The target was a universal stress protein from Edaphobacter.

Target sequence: TVVACSRTIELIEKIASEQKVNLVVAGSNGASGLKRLLLGSVAETILRKAACPVLIAGPHCHSEKHPLRSILFATDLETTGLRAAQYATALAERGRGHLTLLHVMDKNQKIRDIQSEIIEKNRQQQLGSLLPADVDLFCTPKLRLEYGPPAEVISAVAESESASLVVVGLRHRSALADHAPWSTLSHIIREVKCGVLGVRSHLP

Starting minibinder sequence: MPRVARARNRLPDGRIVEPTIVRDDDDEVVLLPFGDADLADALLAFAELPPPEPDPDYETVRFFAFRFPFRRRR

Modelled complex:
Amino acid sequence: TVVACSRTIELIEKIASEQKVNLVVAGSNGASGLKRLLLGSVAETILRKAACPVLIAGPHCHSEKHPLRSILFATDLETTGLRAAQYATALAERGRGHLTLLHVMDKNQKIRDIQSEIIEKNRQQQLGSLLPADVDLFCTPKLRLEYGPPAEVISAVAESESASLVVVGLRHRSALADHAPWSTLSHIIREVKCGVLGVRSHLP
Amino acid sequence: MPRVARARNRLPDGRIVEPTIVRDDDDEVVLLPFGDADLADALLAFAELPPPEPDPDYETVRFFAFRFPFRRRR
């Protein structure tokens, strides 16, 4: 099994280079059995390594006839999400869909910081600044600032907005498998009923 | 051992896409040579591809429960 997985990764990397692949779409056929804990190991490896955008269909992903109808962009407001924001905006423009920009804040920050209104306004401004000035969006985008555990909040907002696509940014540098962004991403992919598009941070 | 198939599809705007499909026991991966500017067209095309013509080389790829009319090549 380990040898088979490594061989599959090598083949995918070879084809991706030779054919100048610019989009990878991955899903698990998923034996519904006990052996599948998360995404398949190939899909997870692609998420860790691929330079191009990766579209993942998780286990609860439903049929979608208009995949650009309602786009949720979730960001931690780090610069690693800038390219992903550009993708989400362009997709909403092209698909003439709704766009929601979401940042999830630490719940404990709200409780302990009497200046929370100032912080919230700053984060709202940061969210708004991700929108290109010249984009022609179908609807005024929603800017949402929510508190709680990121994966749970993102999943709940995706449900409440009836998202047809969730867009997130991926770090440019290699990340450890157990780094918080990866565990959050795995949770989102497992829970949402739509595809998840990961966009890698810009190369130097 | 992974299985590899190649497909050839015409998008609604007339462009030809030749995805490669790699399947392993638990995983299915579709490799698409779109440029970044074409990503929206690719996603919309998932919903708009017609059913494939009958062909023993065809393999249907399901993503978002959509069907891609791919021709399998080895």
């Amino acid at each position: 099994t380990v040898v088979a997985c490594s061989r599959t990764i090598e083949l995918i990397e070879k084809i991706a280079s030779e054919q100048k692949v610019n989009l990878v779409v991955a899903g698990s056929n998923g034996a519904s059995g006990l052996k599948r804990l998360l995404l398949g190991s190939v899909a997870e490896t692609i998420l860790r390594k691929a330079a191009c955008p990766v579209l993942i269909a998780g286990p609860h992903c439903h049929s979608e006839k208009h995949p650009l109808r309602s786009i949720l962009f979730a960001t931690d407001l780090e610069t690693t999400g800038l390219r992903a924001a550009q993708y989400a905006t362009a997709l909403a423009e092209r698909g003439r869909g709704h766009l929601t920009l979401l940042h999830v804040m630490d719940k404990n920050q709200k409780i302990r910081d009497i200046q929370s209104e100032i912080i919230e306004k700053n984060r709202q401004q940061q969210l708004g600044s991700l929108l290109p000035a010249d984009v022609d969006l179908f609807c005024t985008p929603k800017l949402r600032l929510e508190y709680g555990p990121p994966a749970e909040v993102i999943s709940a907002v995706a449900e409440s907005e009836s998202a047809s696509l969730v867009v997130v940014g991926l770090r440019h540098r290699s990340a450890l498998a157990d780094h918080a962004p990866w565990s959050t991403l795995s949770h989102i992919i497992r829970e949402v009923k739509c595809g998840v598009l990961g966009v890698r941070s810009h190369l130097p | 051992m992974p299985r590899v198939a190649r497909a050839r599809n015409r998008l609604p705007d007339g462009r030809i896409v030749e995805p490669t499909i790699v399947r392993d026991d638990d995983d299915e991966v579709v490799l698409l040579p779109f440029g970044d500017a074409d990503l929206a067209d690719a996603l919309l095309a998932f919903a708009e591809l017609p059913p494939p013509e009958p062909d023993p080389d065809y393999e249907t790829v399901r993503f978002f429960a959509f069907r891609f009319p791919f021709r399998r090549r080895r």

All structures and binding effects described here were computed, not measured.

## Variant 1: positions 31 and 44

The binder was altered by changing leucine 31 to valine and leucine 44 to alanine. Its predicted grip on the target loosened. In the parent, strand residue Leu31 had nestled among the target's Ile12, Ile15, Val21 and Val24, while helical Leu44 touched target Leu68. The variant could not be placed reliably. Shorter side chains probably covered less nonpolar surface, but the changes were not tested apart.

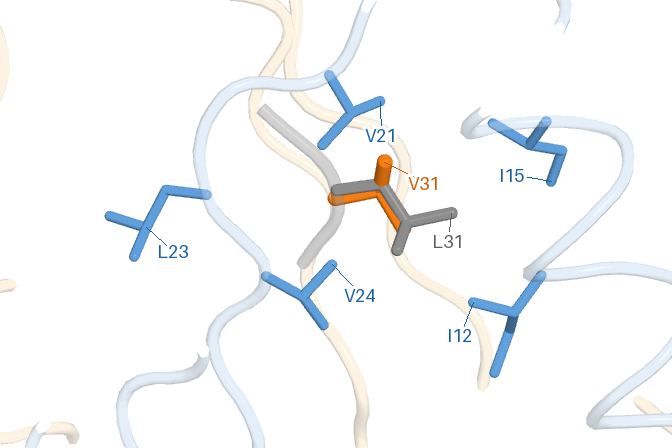
Leucine 31 to valine near target Ile12, Ile15, Val21 and Val24, with the old side chain gray, the new one orange and target residues blue. The close-ups each come from a single predicted structure, whose polar contacts are dashed; the text follows the consensus of the predictions, so the two can differ.

## Variant 2: positions 24 and 28

Changing aspartate 24 to isoleucine and glutamate 28 to threonine was predicted to weaken binding. On neighboring binder strands, Asp24 had hydrogen-bonded to target Thr8, and the Glu28 backbone had paired with target Gly27. No dependable arrangement emerged for the variant. Isoleucine's inability to form a side-chain hydrogen bond may have contributed.

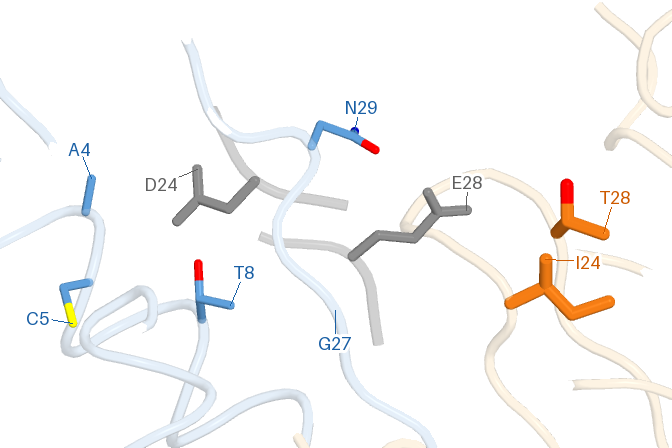
Aspartate 24 to isoleucine and glutamate 28 to threonine, overlaid on the parent's pose near target Thr8, Gly27 and Asn29.

## Variant 3: positions 27, 44 and 62

With changes of aspartate 27 to glutamate, leucine 44 to serine and arginine 62 to glutamate, the binder was expected to bind more strongly. Strand residue Glu27 kept the packing against target Gly40 and Val42 and added hydrogen bonds to the target backbone at Ser41, Val42 and Ala43. Its extra methylene plausibly brought the carboxylate within reach of the amides at the start of that helix.

Binder Ser44 lay against target Arg94 instead of Leu68, and binder Glu62 hydrogen-bonded to target Ser63, where arginine had found no steady partner. All three changes entered the new parent, their individual shares unresolved.

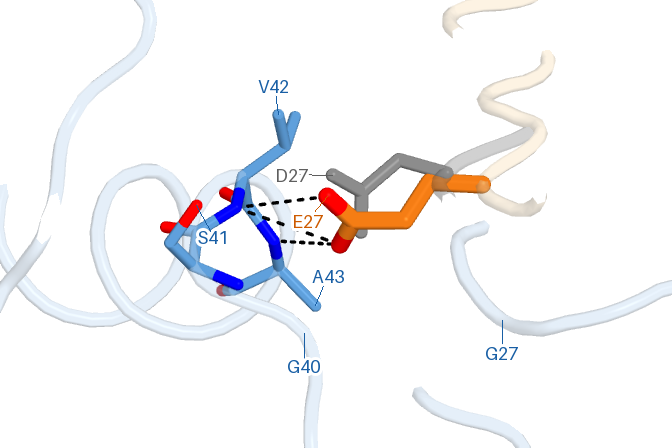
Aspartate 27 to glutamate beside target Gly40, Ser41, Val42 and Ala43.

## Variant 4: position 32

For leucine 32 to glutamine, predicted affinity fell far below the parent's. Binder Leu32 had paired its strand backbone with target Asn22 and Leu23 while resting against Leu23. The variant's placement was uncertain. Because glutamine offers the same backbone groups, the loss suggested a need for leucine's nonpolar bulk.

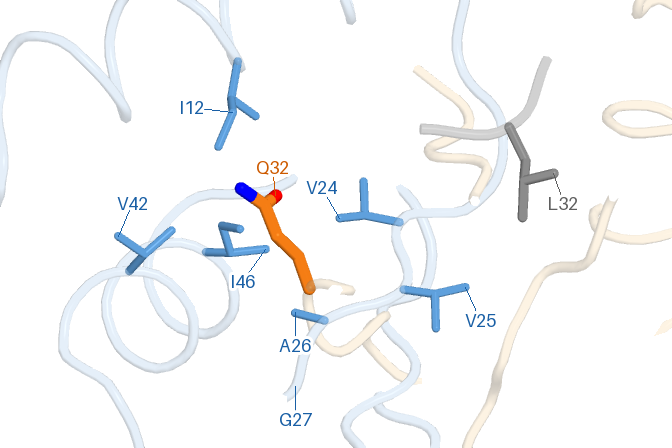
Leucine 32 to glutamine, overlaid on the parent's pose, with target Ile12, Val24, Val25 and Ile46.

## Variant 5: positions 6 and 31

The changes were arginine 6 to lysine and leucine 31 to lysine. The modelled grip loosened greatly, and no trustworthy complex was obtained. Binder Arg6 had only grazed target Gln19, whereas binder Leu31 had occupied a hydrophobic cluster. The cost of burying a charge there seemed the likelier cause.

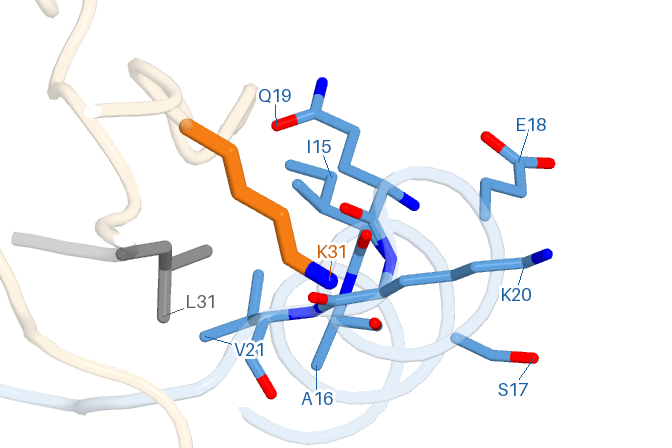
Leucine 31 to lysine, overlaid on the parent's pose near target Ile15, Ala16, Gln19 and Val21.

## Variant 6: positions 27 and 68

Changing glutamate 27 to aspartate and phenylalanine 68 to leucine weakened predicted binding. Binder Asp27 still touched target Val42 but lost Gly40 and the hydrogen bonds to the target helix. Neither residue at binder position 68 made steady contact, so the result pointed toward glutamate's longer reach, without isolating it.

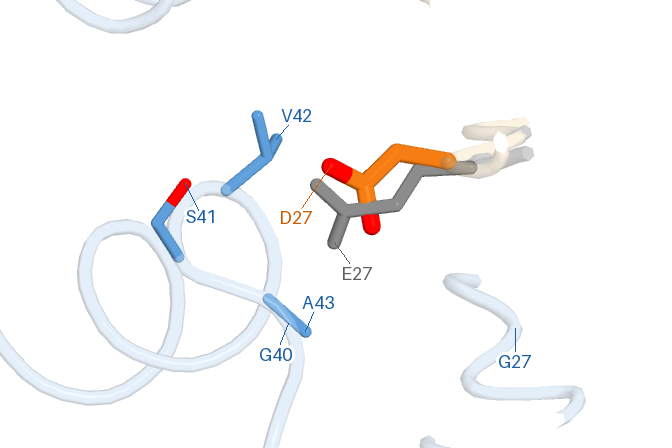
Glutamate 27 to aspartate beside target Gly40, Ser41, Val42 and Ala43.

## Variant 7: position 62

After a change of glutamate 62 to leucine, the binder was expected to hold less strongly. This strand position lost its hydrogen bond to target Ser63, and leucine found no lasting contact in exchange. Although contacts also shifted elsewhere, the single change suggested that a hydrogen-bond acceptor suited the site.

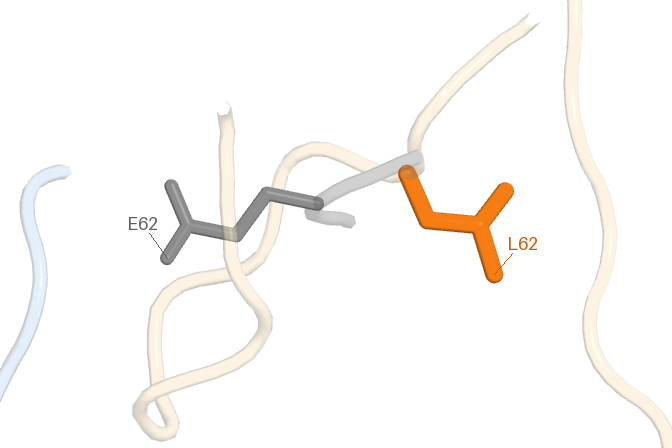
Glutamate 62 to leucine, with the parent overlaid on the variant's pose and no target residue near enough to draw.

## Variant 8: positions 21, 51 and 65

For isoleucine 21 to histidine, proline 51 to glutamate and alanine 65 to glycine, computed affinity diminished. Binder positions 21 and 51 had no steady target partner before or after. Loop residue Ala65 had leaned on target Glu64 and Pro67, whereas glycine only brushed target Ser63 and Glu64. These differences did not establish which change was responsible.

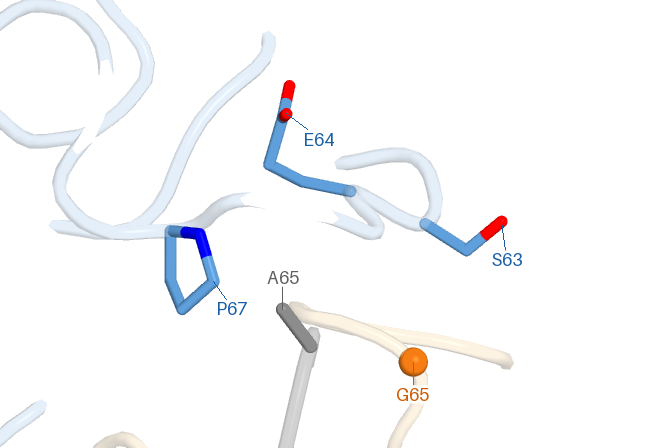
Alanine 65 to glycine near target Ser63, Glu64 and Pro67.

## Variant 9: positions 64 and 65

A binder loop was altered by changing phenylalanine 64 to alanine and alanine 65 to glycine. The predicted grip tightened, and both changes were kept. The ring had contacted target Leu55, Cys61, Leu165, Cys194 and Gly195, while the two smaller residues merely skimmed the surface. However, binder Ala47 and Phe66 both gained contact with target Leu68. A slimmer, more flexible loop may have let its neighbors settle better.

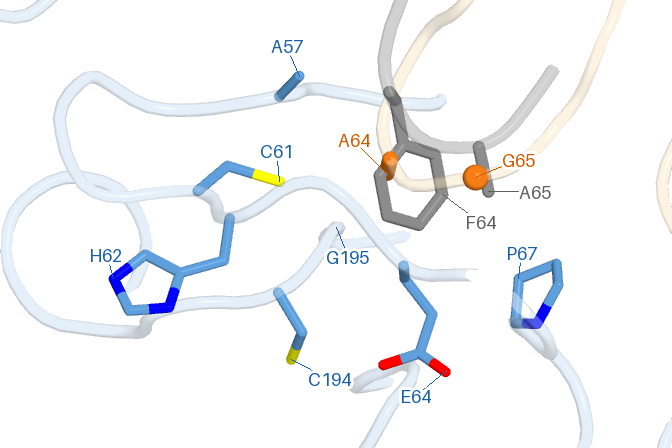
Phenylalanine 64 to alanine and alanine 65 to glycine near target Ala57, Cys61, Glu64, Pro67 and Gly195.

## Variant 10: positions 26, 34 and 63

Changing aspartate 26 to asparagine, phenylalanine 34 to serine and phenylalanine 63 to tryptophan was predicted to weaken binding. In the binder's loops, position 26 lost its backbone bond to target Asn29, and position 34 left target Leu23 and bonded to Lys20. The backbone bonds from binder positions 34 and 35 to target Asn22 disappeared. Binder Trp63 retained target Val25, Gly27 and Ala57 but not Ala26. Disturbance at both ends of the binder's paired strand was a possible cause.

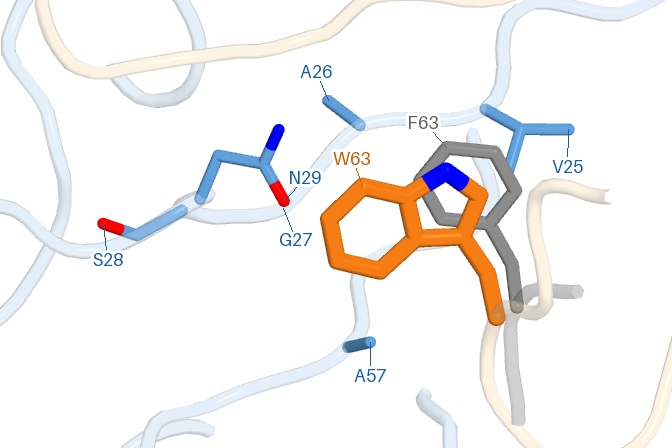
Phenylalanine 63 to tryptophan near target Val25, Ala26, Gly27 and Ala57.

## Variant 11: position 42

With a change of alanine 42 to valine, the binder was expected to bind more strongly, and this variant became the parent. Neither residue at this helical position touched the target steadily, although binder Pro33 gained contact with target Val21. Valine may have improved the binder's internal packing, but the contacts gave no direct explanation.

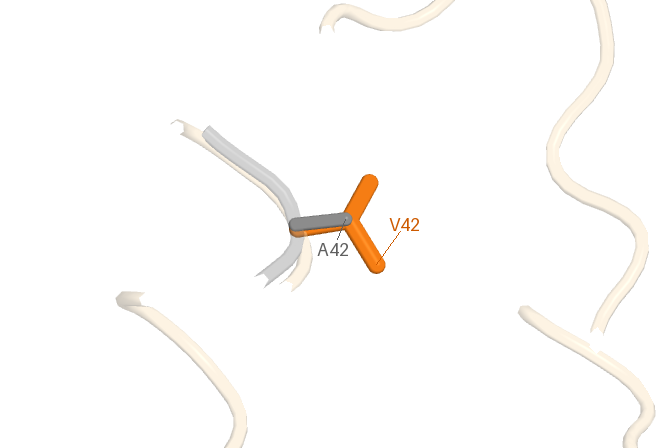
Alanine 42 to valine, with no target residue close enough to show.

## Variant 12: positions 51 and 69

For proline 51 to glutamate and proline 69 to arginine, predicted affinity improved over the parent's, and both changes were carried forward. Neither the loop position 51 nor the strand position 69 engaged the target steadily, before or after, and binder Pro33 lost its contact with target Val21. The interface did not account for the gain.

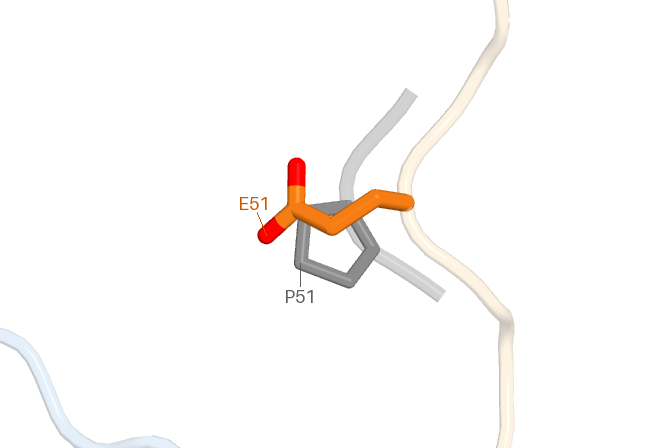
Proline 51 to glutamate, with no target residue within drawing range.

## Variant 13: positions 28, 32 and 34

The changes were glutamate 28 to aspartate, leucine 32 to alanine and phenylalanine 34 to aspartate. The computed grip slackened sharply. Binder Asp28 and Ala32 preserved the backbone pairing, and binder Asp26 even gained a salt bridge to target Arg36. Yet target Leu23 lost the aromatic ring and faced only alanine in place of leucine, while target Asn22 lost its bond to binder Gly35. Strand pairing apparently could not make up for reduced hydrophobic cover.

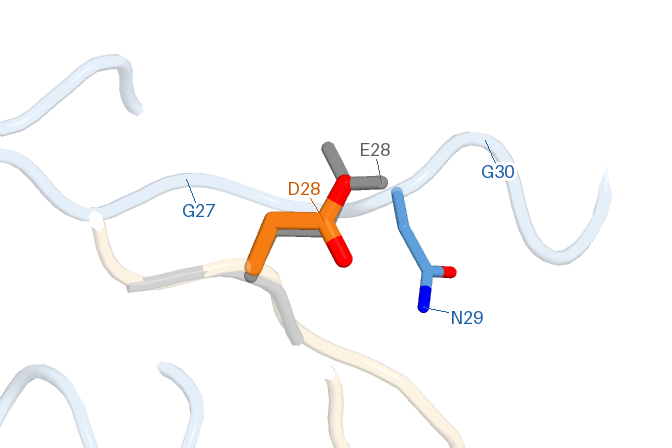
Glutamate 28 to aspartate beside target Gly27, Asn29 and Gly30.

## Variant 14: positions 32 and 33

Changing leucine 32 to arginine and proline 33 to lysine was predicted to weaken binding greatly. Binder Arg32 kept its backbone bonds but no longer packed against target Leu23. Binder Pro33 had rested on target Gln19, which lysine scarcely reached. Together with the glutamine variant, this implicated the loss of leucine, though the proline could also have mattered.

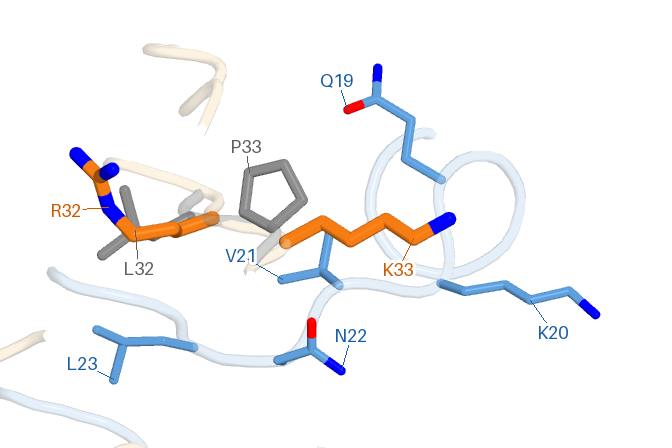
Leucine 32 to arginine and proline 33 to lysine along target Gln19 through Leu23.

## Variant 15: positions 27, 40 and 68

With changes of glutamate 27 to tyrosine, alanine 40 to leucine and phenylalanine 68 to alanine, the binder was expected to bind far less strongly. Tyr27 reached target Thr8 and Leu39 but gave up the hydrogen bond to the target's Val42 backbone. Helical Leu40 added contact with target Tyr87, while binder Asp38 lost its salt bridge to target Arg94. Binder Phe68 touched target Val25 in this parent, and alanine did not. Any of these losses could have outweighed the new contacts.

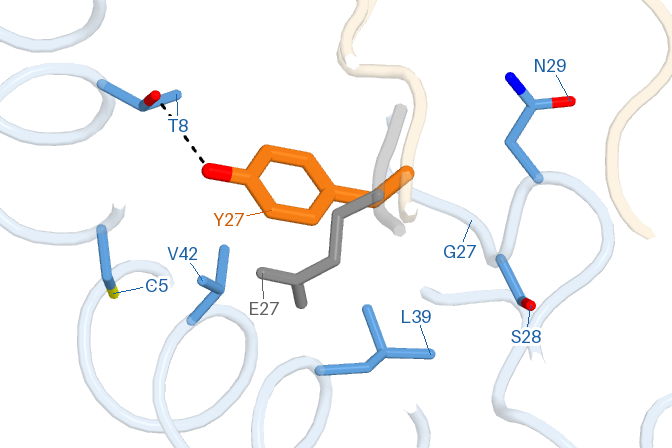
Glutamate 27 to tyrosine near target Thr8, Leu39 and Val42.

## Variant 16: positions 22 and 31

For valine 22 to isoleucine and leucine 31 to tyrosine, modelled affinity dropped steeply. Both strand residues touched more of the target: Ile22 added target Leu11 and Ile15, and Tyr31 added target Ala16 and a hydrogen bond to the Ile12 backbone. Meanwhile, binder Thr20 and Pro33 lost packing, and binder Glu27 lost its bond to target Val42. The extra bulk may have overfilled the cluster and displaced surrounding contacts.

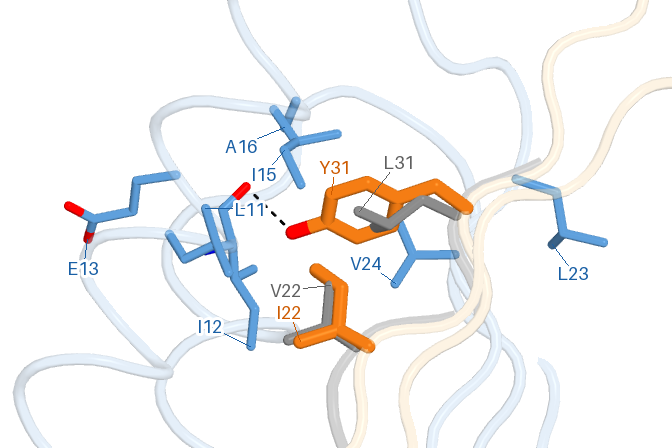
Valine 22 to isoleucine and leucine 31 to tyrosine near target Leu11, Ile12, Ile15 and Ala16.

## Variant 17: positions 27 and 28

The binder was altered by changing glutamate 27 to glycine and glutamate 28 to glycine. Its predicted hold loosened. Gly28 maintained the backbone pairing with target Gly27, but binder position 27 no longer reached target Gly40 or Val42. The missing carboxylate and a floppier strand were both plausible costs.

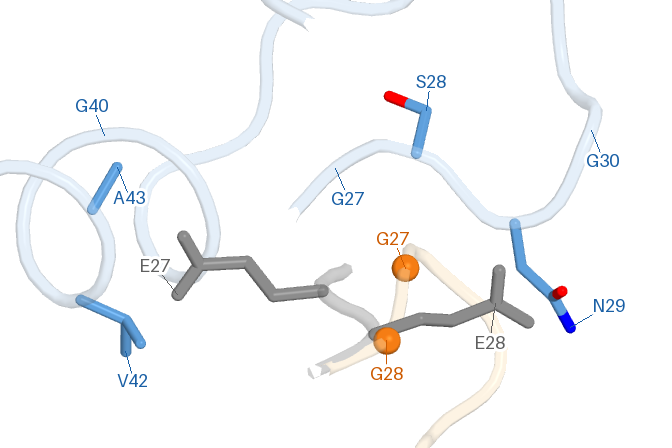
Glutamates 27 and 28 to glycine near target Gly27, Asn29, Gly40 and Val42.

## Variant 18: positions 6 and 27

Changing arginine 6 to leucine and glutamate 27 to tyrosine was predicted to weaken binding. Binder position 6 lost only a glancing contact with target Gln19. Tyr27 again lay against target Thr8, Leu39 and Val42 without the backbone hydrogen bond, and binder Asp24 again lost its packing with Thr8. An aromatic ring seemed a poor substitute for the carboxylate.

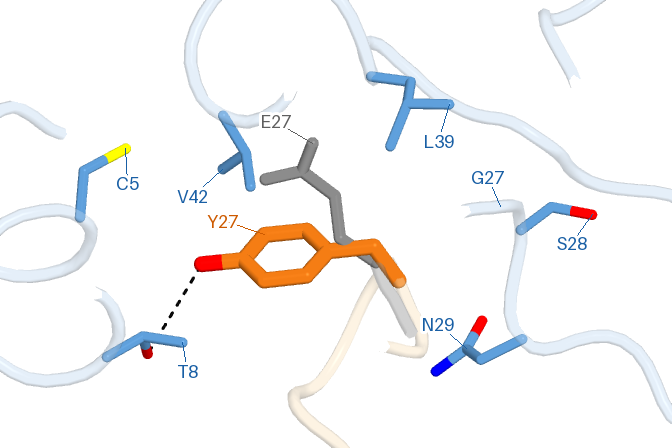
Glutamate 27 to tyrosine with target Cys5, Thr8, Leu39 and Val42.

## The resulting design

Variant 12 was the best overall, with predicted binding far stronger than that of the starting binder. It differed from the start in carrying Glu27, Val42, Ser44, Glu51, Glu62, Ala64, Gly65 and Arg69, and its interface was modelled with confidence.

Final sequence: MPRVARARNRLPDGRIVEPTIVRDDDEEVVLLPFGDADLADVLSAFAELPEPEPDPDYETVEFAGFRFRFRRRR

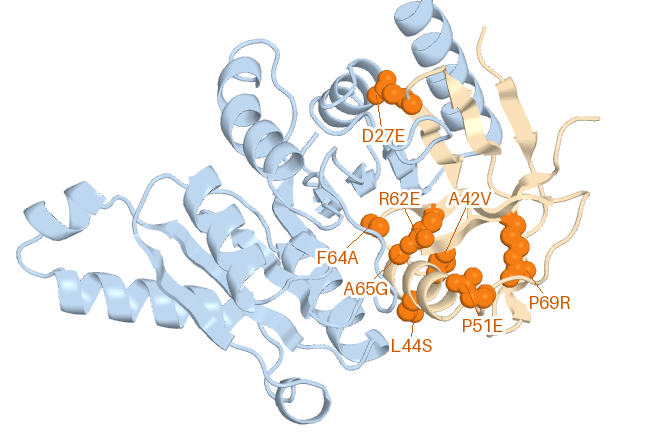
The whole final complex, with the target pale blue, the binder pale orange and side chains that differ from the start as orange spheres.

The predictions favored a binder strand whose positions 28, 30 and 32 paired with the target backbone between Asn22 and Gly27. On that strand they favored leucine at 31, among target Ile12, Ile15, Val21 and Val24; leucine at 32, against target Leu23; and glutamate at 27, long enough to bond to the target backbone at Val42. Binder Glu62 was preferred to leucine beside target Ser63. Around this core, binder Phe34, Phe63, Phe66 and Phe68 covered nonpolar surface, while binder Asp38 and Asp41 met target Arg94. Valine at 42 was also favored, as were small residues at 64 and 65 together and the joint replacement of prolines 51 and 69, despite little direct contact.

The predictions argued against polar, charged, much larger or smaller side chains at binder positions 31 and 32, and against short or aromatic ones at 27, although most were tested alongside other changes. Overall, they favored closely fitting nonpolar groups and well-placed hydrogen bonds over side chains that simply touched more of the target.